# Interface edits to a nanobody against a Leotiomycetes protein-tyrosine-phosphatase

Target, a protein-tyrosine-phosphatase from Leotiomycetes: MEEKKSAIRVIPDLYLSSFPNELDKKYTHVLNMCMTPHKALSHASHPPESLHLKLLDWDDITPYIPQILMYITTVLENPQNRVLVHCVLGVNRSAAAVIAYLCHRNGSNATTALEYLKGRKLDVQPSAMFLQQIDKYFGYKDTFEVDPMVAFHERLRKRKAGK

Starting nanobody (numbered sequentially, not by an antibody scheme): QVQLVEYGGGSVQAGGYLRLSCVASGSISSIIVTGWYRQAPGKERELVASITDGGTTNYADSVKGRFTISRDNAKNTVYLQMNSLKPEDTAVYYCAALVFRPGSRRYWGQGTQVTVSS

Co-folded model of the target and the binder:
């Protein structure tokens, strides 16, 4: 699918943009990451499904990560769907949301996901704070899901050291 | 391998209430978010409400103030309390859960019918 100037394709059916003046009819779903809501489409009989996660550039993204992951994963399960993720400028909040999704999908860290995303949209500039929050979220969850035998041996090692 | 089973659907008059339950079993410790979706005839499945493993909730605008999602960890159950029901709420309601990697999979229940009569 060919990318448009105001919205770029990150992966098939997943798009990233600044705040759209008008929503392209091809989008079945919209994830709005900024405070500004969409106006109702005056002509549309079937407006897109939307999720509005009101995030400021200085907010902690961590509490929203599971919902971002669930929403995008669920939408993309149907190949007929197309989701637009946006904020005001399309460079920080919405880029961070997409990065969190790519980390989940690909098992990569935030830096690797950012490098991929910059290859698609050169002006993305998610804050260091958001990238650190994303890496911390996945790092904690990855450690929690570590093989129980590794965790068991680690506890035994600590007990021997503290005798 | 998560299994989700919905309970509590049925028929009710407009202005009434229902409570849906979603009971999770299997590898449930890896669930990071559980949610309710609904699908009316001829429409796509839409998110109604979700709750994360940390307790953060989110609601569709169409149900804010009327529906409440909650969790009982001892019973591995997520509830949807639906108050002030409208005919527009008529749909099949599905429970969904997202599991953290490596099993990064989204699971669906079989769905439960909710019918709201005028």
């Amino acid at each position: 699918m060919e990318e448009k100037k105001s919205a770029i394709r990150v992966i098939p059916d997943l798009y990233l943009s600044s705040f759209p003046n008008e929503l392209d009819k091809k989008y079945t779903h919209v994830l709005n990451m900024c405070m500004t809501p969409h106006k109702a489409l005056s002509h549309a009989s079937h407006p897109p499904e939307s999720l509005h996660l009101k995030l400021l550039d200085w907010d902690d993204i961590t509490p929203y990560i599971p919902q971002i992951l669930m929403y995008i994963t669920t939408v993309l399960e149907n190949p007929q769907n197309r989701v637009l993720v946006h904020c005001v400028l399309g460079v920080n909040r919405s880029a961070a949301a997409v990065i969190a999704y790519l980390c989940h999908r690909n098992g990569s860290n935030a830096t690797t996901a950012l490098e991929y995303l910059k290859g698609r949209k050169l002006d993305v500039q998610p804050s260091a704070m958001f990238l650190q929050q994303i890496d911390k979220y996945f790092g904690y969850k990855d450690t929690f899901e570590v093989d129980p035998m590794v965790a068991f041996h680690e506890r035994l090692r600590k007990r021997k050291a503290g005798k | 391998q998560v299994q989700l089973v919905e309970y509590g659907g049925g028929s009710v008059q407009a202005g009434g209430y229902l409570r849906l339950s979603c009971v999770a079993s299997g590898s449930i410790s890896s669930i990071i978010v559980t949610g309710w979706y609904r699908q009316a005839p001829g429409k796509e499945r839409e998110l109604v409400a979700s709750i994360t493993d940390g307790g953060t909730t989110n609601y569709a605008d169409s149900v804010k103030g009327r529906f409440t999602i909650s969790r009982d960890n001892a019973k591995n159950t997520v509830y949807l309390q639906m108050n002030s029901l409208k005919p527009e709420d008529t749909a099949v309601y599905y429970c969904a859960a997202l599991v953290f990697r490596p099993g990064s999979r989204r699971y669906w229940g079989q769905g439960t019918q909710v019918t709201v009569s005028s």

All structures and binding effects described here were computed, and would need confirmation by experiment.

## Thr57Ser + Asn58Arg

The Thr57Ser + Asn58Arg candidate was predicted to bind less tightly than the starting design, which remained the template. Both original CDR2 residues had grazed target Gln67, and Asn58 also lay against target Leu51 and Leu53. The candidate could not be placed reliably on the target. A long, charged arginine may have suited the leucines poorly, although its effect was not separated from that of the serine.

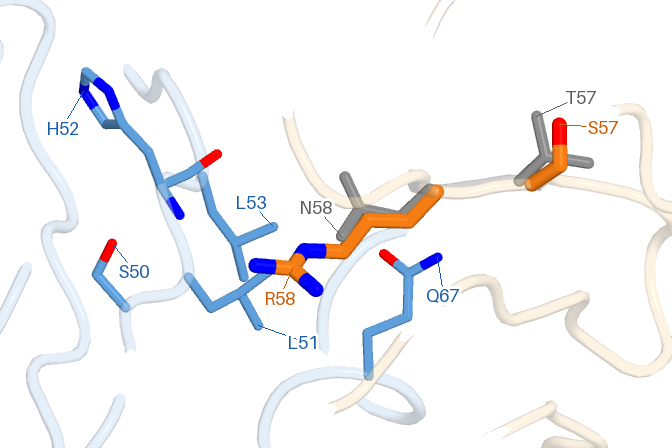
Thr57Ser + Asn58Arg overlaid on the template pose near target Leu51, Leu53 and Gln67, with old side chains gray, new ones orange and target residues blue. Dashes in these pictures mark polar contacts in a single prediction; only those that persist from model to model count as bonds in the text.

## Val99Glu + Phe100Leu

Owing to Val99Glu + Phe100Leu, the modeled complex strengthened, and this candidate became the template. In CDR3, Phe100 had rested on target Tyr137, Phe138, Lys141 and Asp142, whereas the smaller leucine kept only the two aromatic partners. Position 99 brushed target His104 both before and after. Leucine may have fitted the aromatic patch more comfortably, but the contacts did not explain the gain or assign it to either edit.

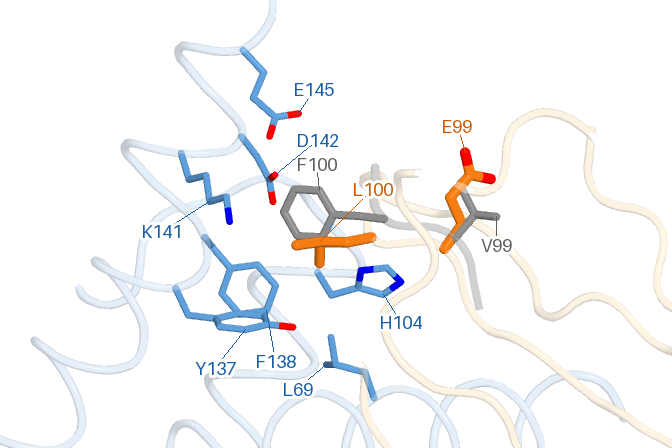
Val99Glu + Phe100Leu beside target His104, Tyr137, Phe138, Lys141 and Asp142.

## Thr52Ile + Arg101Asn

Modeling of Thr52Ile + Arg101Asn indicated severely impaired binding, and the template was kept. Thr52 in CDR2 had sat against target Pro66 and Gln67, while Arg101 in CDR3 only just reached target His104. No dependable binding geometry emerged. Isoleucine replaced a hydroxyl with a larger nonpolar group, possibly crowding a snug, partly polar site, though loss of the arginine could also have contributed.

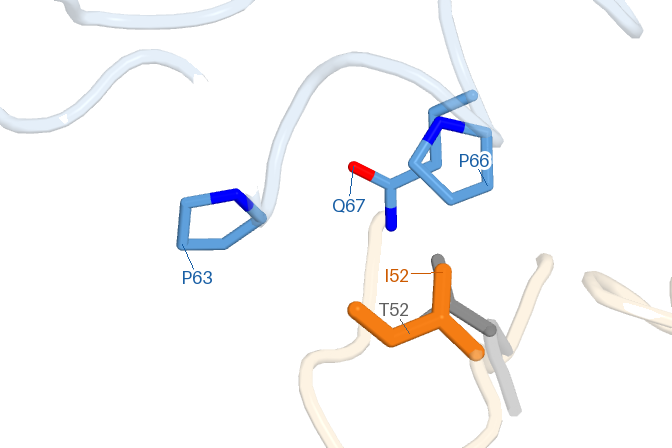
Thr52Ile beside target Pro63, Pro66 and Gln67.

## Leu98Tyr + Arg106His

Leu98Tyr + Arg106His was classed by prediction as a probably worse binder and was not retained. In CDR3, Tyr98 preserved the leucine's packing against target Leu69 and Met70 and added packing and hydrogen bonds with Thr73 and His104. His106 hydrogen-bonded to target Thr74 and Glu77 but lacked the arginine's Glu77 salt bridge and Met70 contact.

Elsewhere in the loop, Leu100 lost target Phe138, Pro102 lost target Gly107, and Gly103 lost its backbone hydrogen bond to target His104. These losses may have outweighed the new bonds.

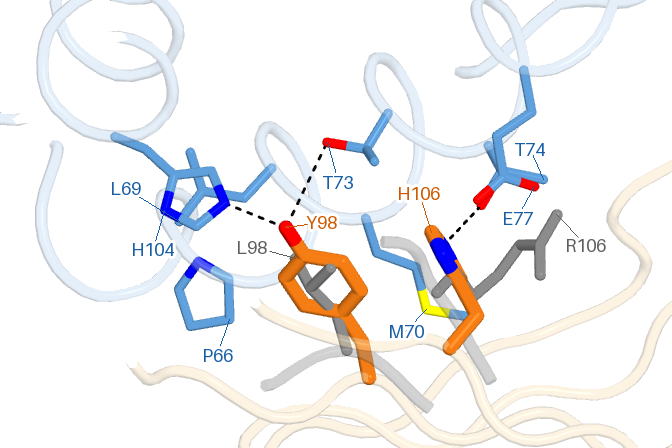
Leu98Tyr + Arg106His with target Leu69, Met70, Thr73, Thr74, Glu77 and His104.

## Leu98Met + Arg106Tyr

According to the model, Leu98Met + Arg106Tyr left the interface about as strong as before, so the template stood. The flexible, nonpolar Met98 retained target Leu69 and Met70 and also reached Thr73. Tyr106 lay along target Thr73, Thr74 and Glu77, exchanging the salt bridge for a hydrogen bond. Binder Arg101 gained a backbone hydrogen bond with target His104, and binder Ser104 met target Thr73. Gains and losses apparently balanced.

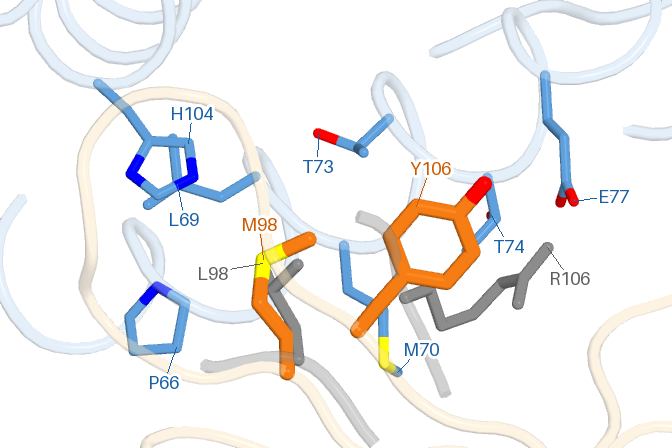
Leu98Met + Arg106Tyr with target Leu69, Met70, Thr73, Thr74 and Glu77.

## Leu98Thr

The edit modeled here was Leu98Thr, and it appeared to impair binding greatly. Leu98 had covered Leu69 and Met70 on a target helix, and with threonine no reliable pose was found. The shorter, polar side chain probably could not fill this hydrophobic site. As a single edit, it tied the loss directly to position 98, where leucine was kept.

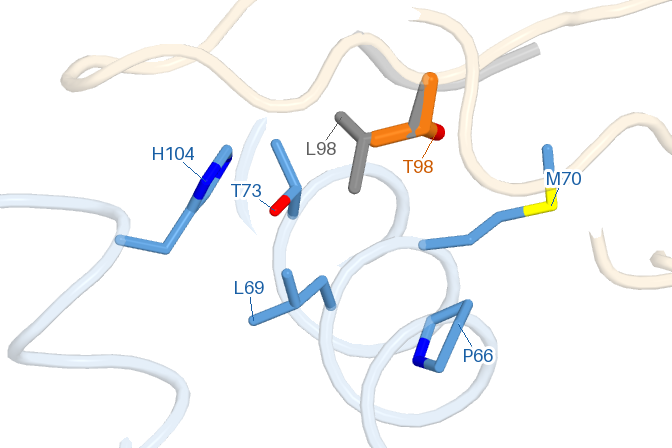
Leu98Thr near target Leu69, Met70 and Thr73.

## Ile32Leu

Taken alone, Ile32Leu was predicted to make binding far weaker than the template's, and it was discarded. Ile32 in CDR1 had leaned on target Pro66, but the candidate's position on the target was uncertain. Because the two side chains are nonpolar isomers, the result suggested a need for isoleucine's β-branched shape, either to meet the proline ring or to support the loop.

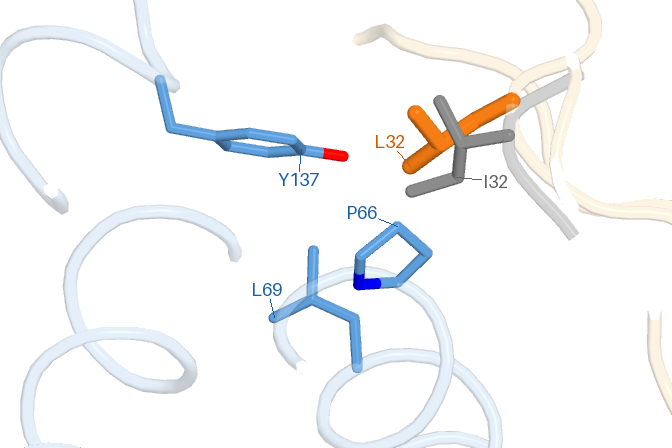
Ile32Leu near target Pro66, Leu69 and Tyr137.

## Thr52His + Asn58Asp

With Thr52His + Asn58Asp, the computed complex weakened sharply, and neither edit was kept. In the template, Thr52 contacted target Pro66 and Gln67, and Asn58 contacted target Leu51. The new contacts could not be established. The histidine ring may have been too bulky for the threonine's site, and aspartate would have put a charge beside a hydrophobic residue.

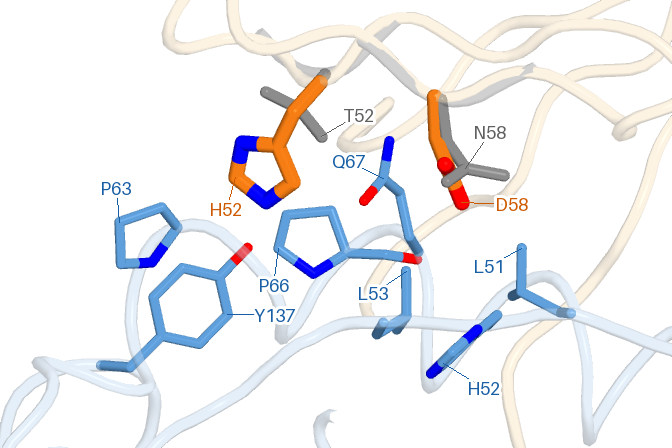
Thr52His + Asn58Asp overlaid on the template pose near target Leu51, Pro66 and Gln67.

## Leu98Phe + Arg105Asn

Model output for Leu98Phe + Arg105Asn showed essentially unaltered binding, and the template was unchanged. Phe98 extended the leucine's packing from target Leu69 and Met70 to Thr73 and His104. Asn105 hydrogen-bonded to target His104, whereas the arginine had lacked a stable partner. However, binder Pro102, Gly103 and Arg106 lost their respective contacts with target Gly107, His104 and Met70. As with tyrosine, an aromatic ring at position 98 may have gained contact at the expense of the rest of CDR3.

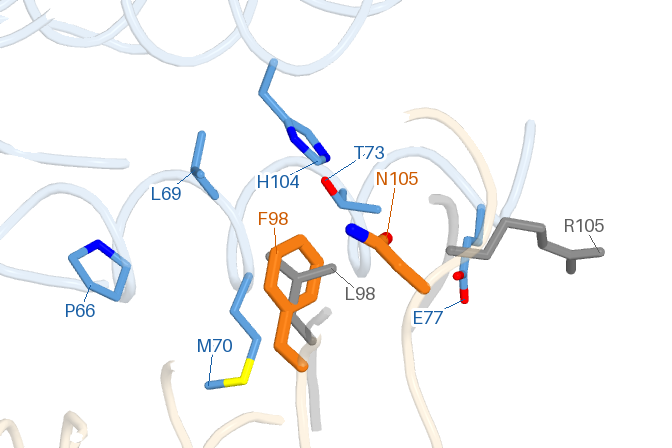
Leu98Phe + Arg105Asn with target Leu69, Met70, Thr73 and His104.

## Val33Ile + Gly35His

The prediction marked Val33Ile + Gly35His as probably a much worse binder, and it was set aside. In CDR1, Val33 had nestled against target Pro66 and Met70, with Gly35 at the edge of Met70. No convincing complex was obtained. Both edits added bulk near the same methionine, so either could have crowded the target helix.

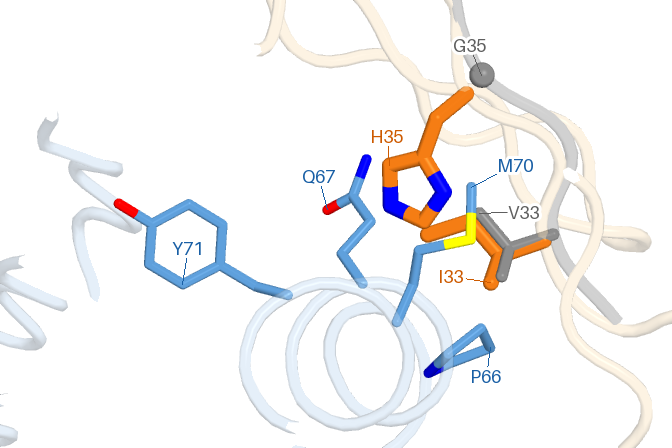
Val33Ile + Gly35His overlaid on the template pose near target Pro66, Gln67, Met70 and Tyr71.

## Asn58Ile + Arg105Gln

The model indicated that Asn58Ile + Arg105Gln strengthened the interface greatly, and both edits entered the template. Where Asn58 had packed only against target Leu51, isoleucine engaged Leu51, Leu53 and Gln67. Gln105 made a glancing contact with target Thr73 that the arginine had lacked, and binder Ser104 gained a backbone hydrogen bond to target His104. Matching a nonpolar side chain to the leucines was a plausible source of the gain, although the CDR3 change may have shared in it.

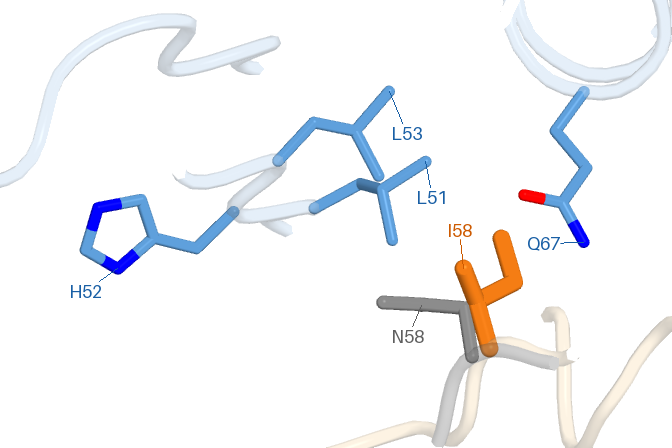
Asn58Ile beside target Leu51, His52, Leu53 and Gln67.

## Thr52Asp + Ala96Val

When modeled, Thr52Asp + Ala96Val appeared to impair binding severely, and it was not carried forward. Thr52 had adjoined target Pro66 and Gln67, and Ala96 in CDR3 had skimmed target Met70. The candidate had no well-defined placement. Partial burial of a charge at position 52, or extra bulk beside the methionine, could have been responsible.

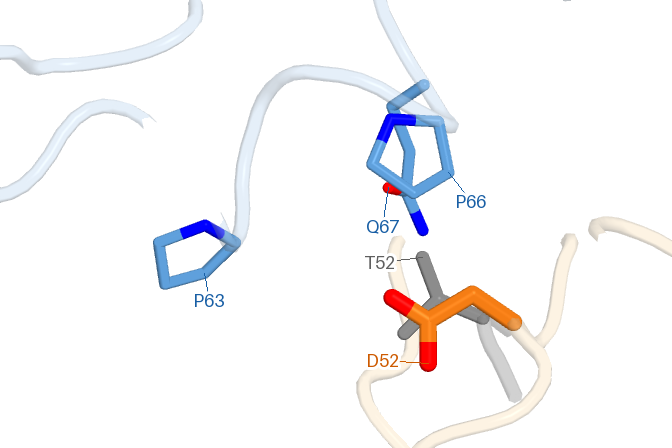
Thr52Asp beside target Pro63, Pro66 and Gln67.

## Gly35Leu + Ile58Leu

The Gly35Leu + Ile58Leu candidate was expected to bind far less tightly than the template, which was retained. Gly35 had lightly touched target Met70, and Ile58 had spanned target Leu51, Leu53 and Gln67. Neither leucine could be located with confidence. Position 35 may have lacked room for a side chain, but Ile32Leu cautioned against assuming that the isomer swap at position 58 was harmless.

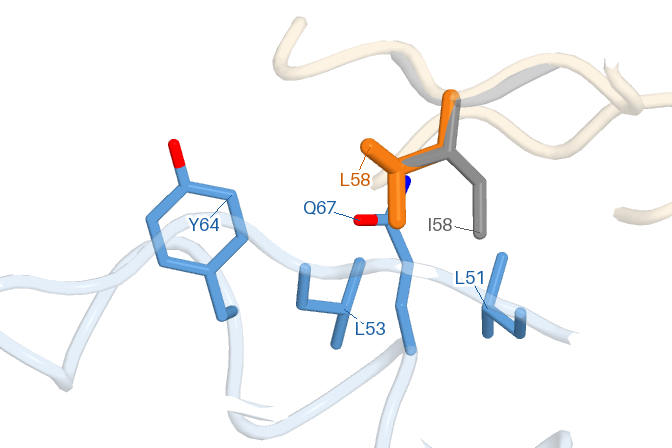
Ile58Leu overlaid on the template pose near target Leu51, Leu53, Tyr64 and Gln67.

## Leu98Arg + Gly103Gln

As a result of Leu98Arg + Gly103Gln, the predicted complex became much weaker, and the edits were dropped. Leu98 had rested on target Leu69 and Met70, while Gly103 had formed a backbone-to-backbone hydrogen bond with target His104. No trustworthy pose remained. Arginine would have brought charge into a hydrophobic site, and glutamine may have disfavored a loop shape available to glycine.

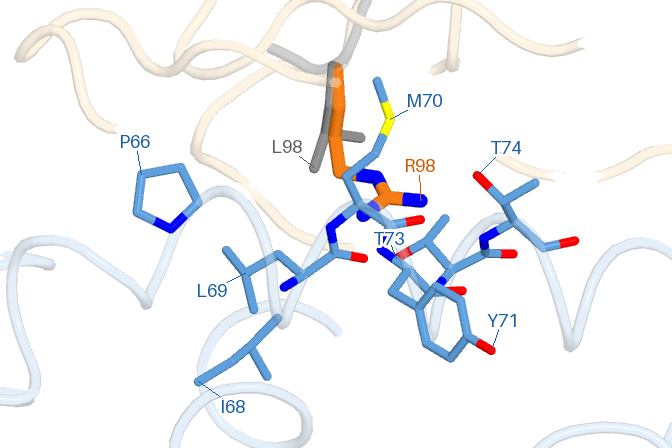
Leu98Arg overlaid on the template pose near target Pro66, Leu69, Met70 and Thr73.

## Gly35Ser + Pro102Asp

Gly35Ser + Pro102Asp was computed to be a probably far poorer binder, leaving the template in place. Ser35, like glycine, only grazed target Met70. Asp102 lost the proline's packing against target Gly107 and found no lasting partner. Binder Gly103 and Ser104 lost their backbone hydrogen bonds to target His104, and framework Trp108 lost its hydrogen bond to target Glu77. The rigid proline may have held CDR3 in shape, although a contribution from the serine was not excluded.

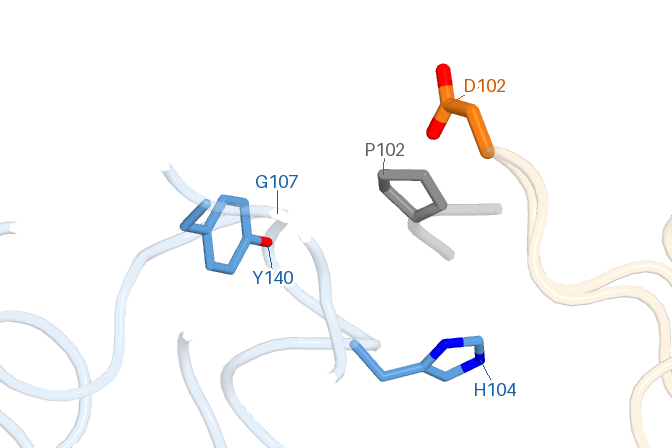
Pro102Asp near target His104, Gly107 and Tyr140.

## Arg106Pro

In the model, Arg106Pro strengthened the interface, and this candidate became the template. Arginine had packed against target Met70, Thr74 and Glu77, with a hydrogen bond to Thr74 and a salt bridge to Glu77. Proline gave up both polar interactions but kept the packing and added target Thr73. Its compact ring probably fitted the helix surface well and may have stiffened CDR3, more than repaying the lost bonds.

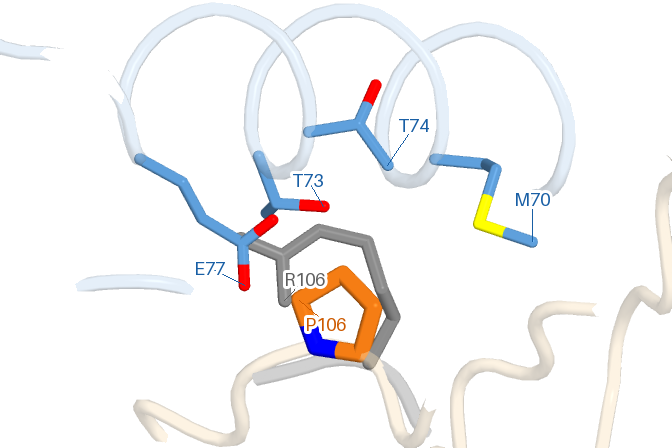
Arg106Pro beside target Met70, Thr73, Thr74 and Glu77.

## Final design and target preferences

The best design carried Asn58Ile + Val99Glu + Phe100Leu + Arg105Gln + Arg106Pro. It had a confidently modeled interface and was predicted to bind far better than the starting nanobody.

Final sequence: QVQLVEYGGGSVQAGGYLRLSCVASGSISSIIVTGWYRQAPGKERELVASITDGGTTIYADSVKGRFTISRDNAKNTVYLQMNSLKPEDTAVYYCAALELRPGSQPYWGQGTQVTVSS

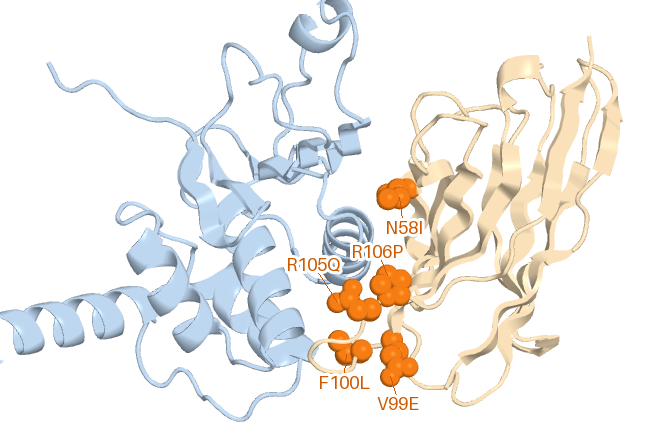
The final complex, with the target pale blue, the binder pale orange and side chains that differ from the start as orange spheres.

The predictions favored close, largely nonpolar packing along the target helix from Pro66 to Glu77, supplied by binder Ile32, Val33, Thr52, Leu98 and Pro106, with framework Tyr37 and Trp108. Position 98 called for a sizeable hydrophobic residue, with methionine and phenylalanine tolerated in paired edits. On the flanks, the preferred designs set aliphatic side chains against hydrophobic patches: Ile58 on target Leu51, and Leu100 on target Tyr137 and Phe138.

Polar contacts completed the modeled interface. Binder Ser50 and Thr56 hydrogen-bonded to target Gln67, and binder Arg45 formed a salt bridge with target Glu77. In CDR3, Pro102 rested on target Gly107, while Gly103 and Ser104 held target His104 through backbone hydrogen bonds.

The predictions most directly disfavored Ile32Leu and Leu98Thr. Evidence from paired edits also argued against replacing Gly35 or Thr52, placing charge at positions 58 or 98, or altering Pro102 and Gly103. Overall, they favored side chains that fitted the surface and preserved the CDR3 backbone contacts over those that merely added bulk or hydrogen bonds.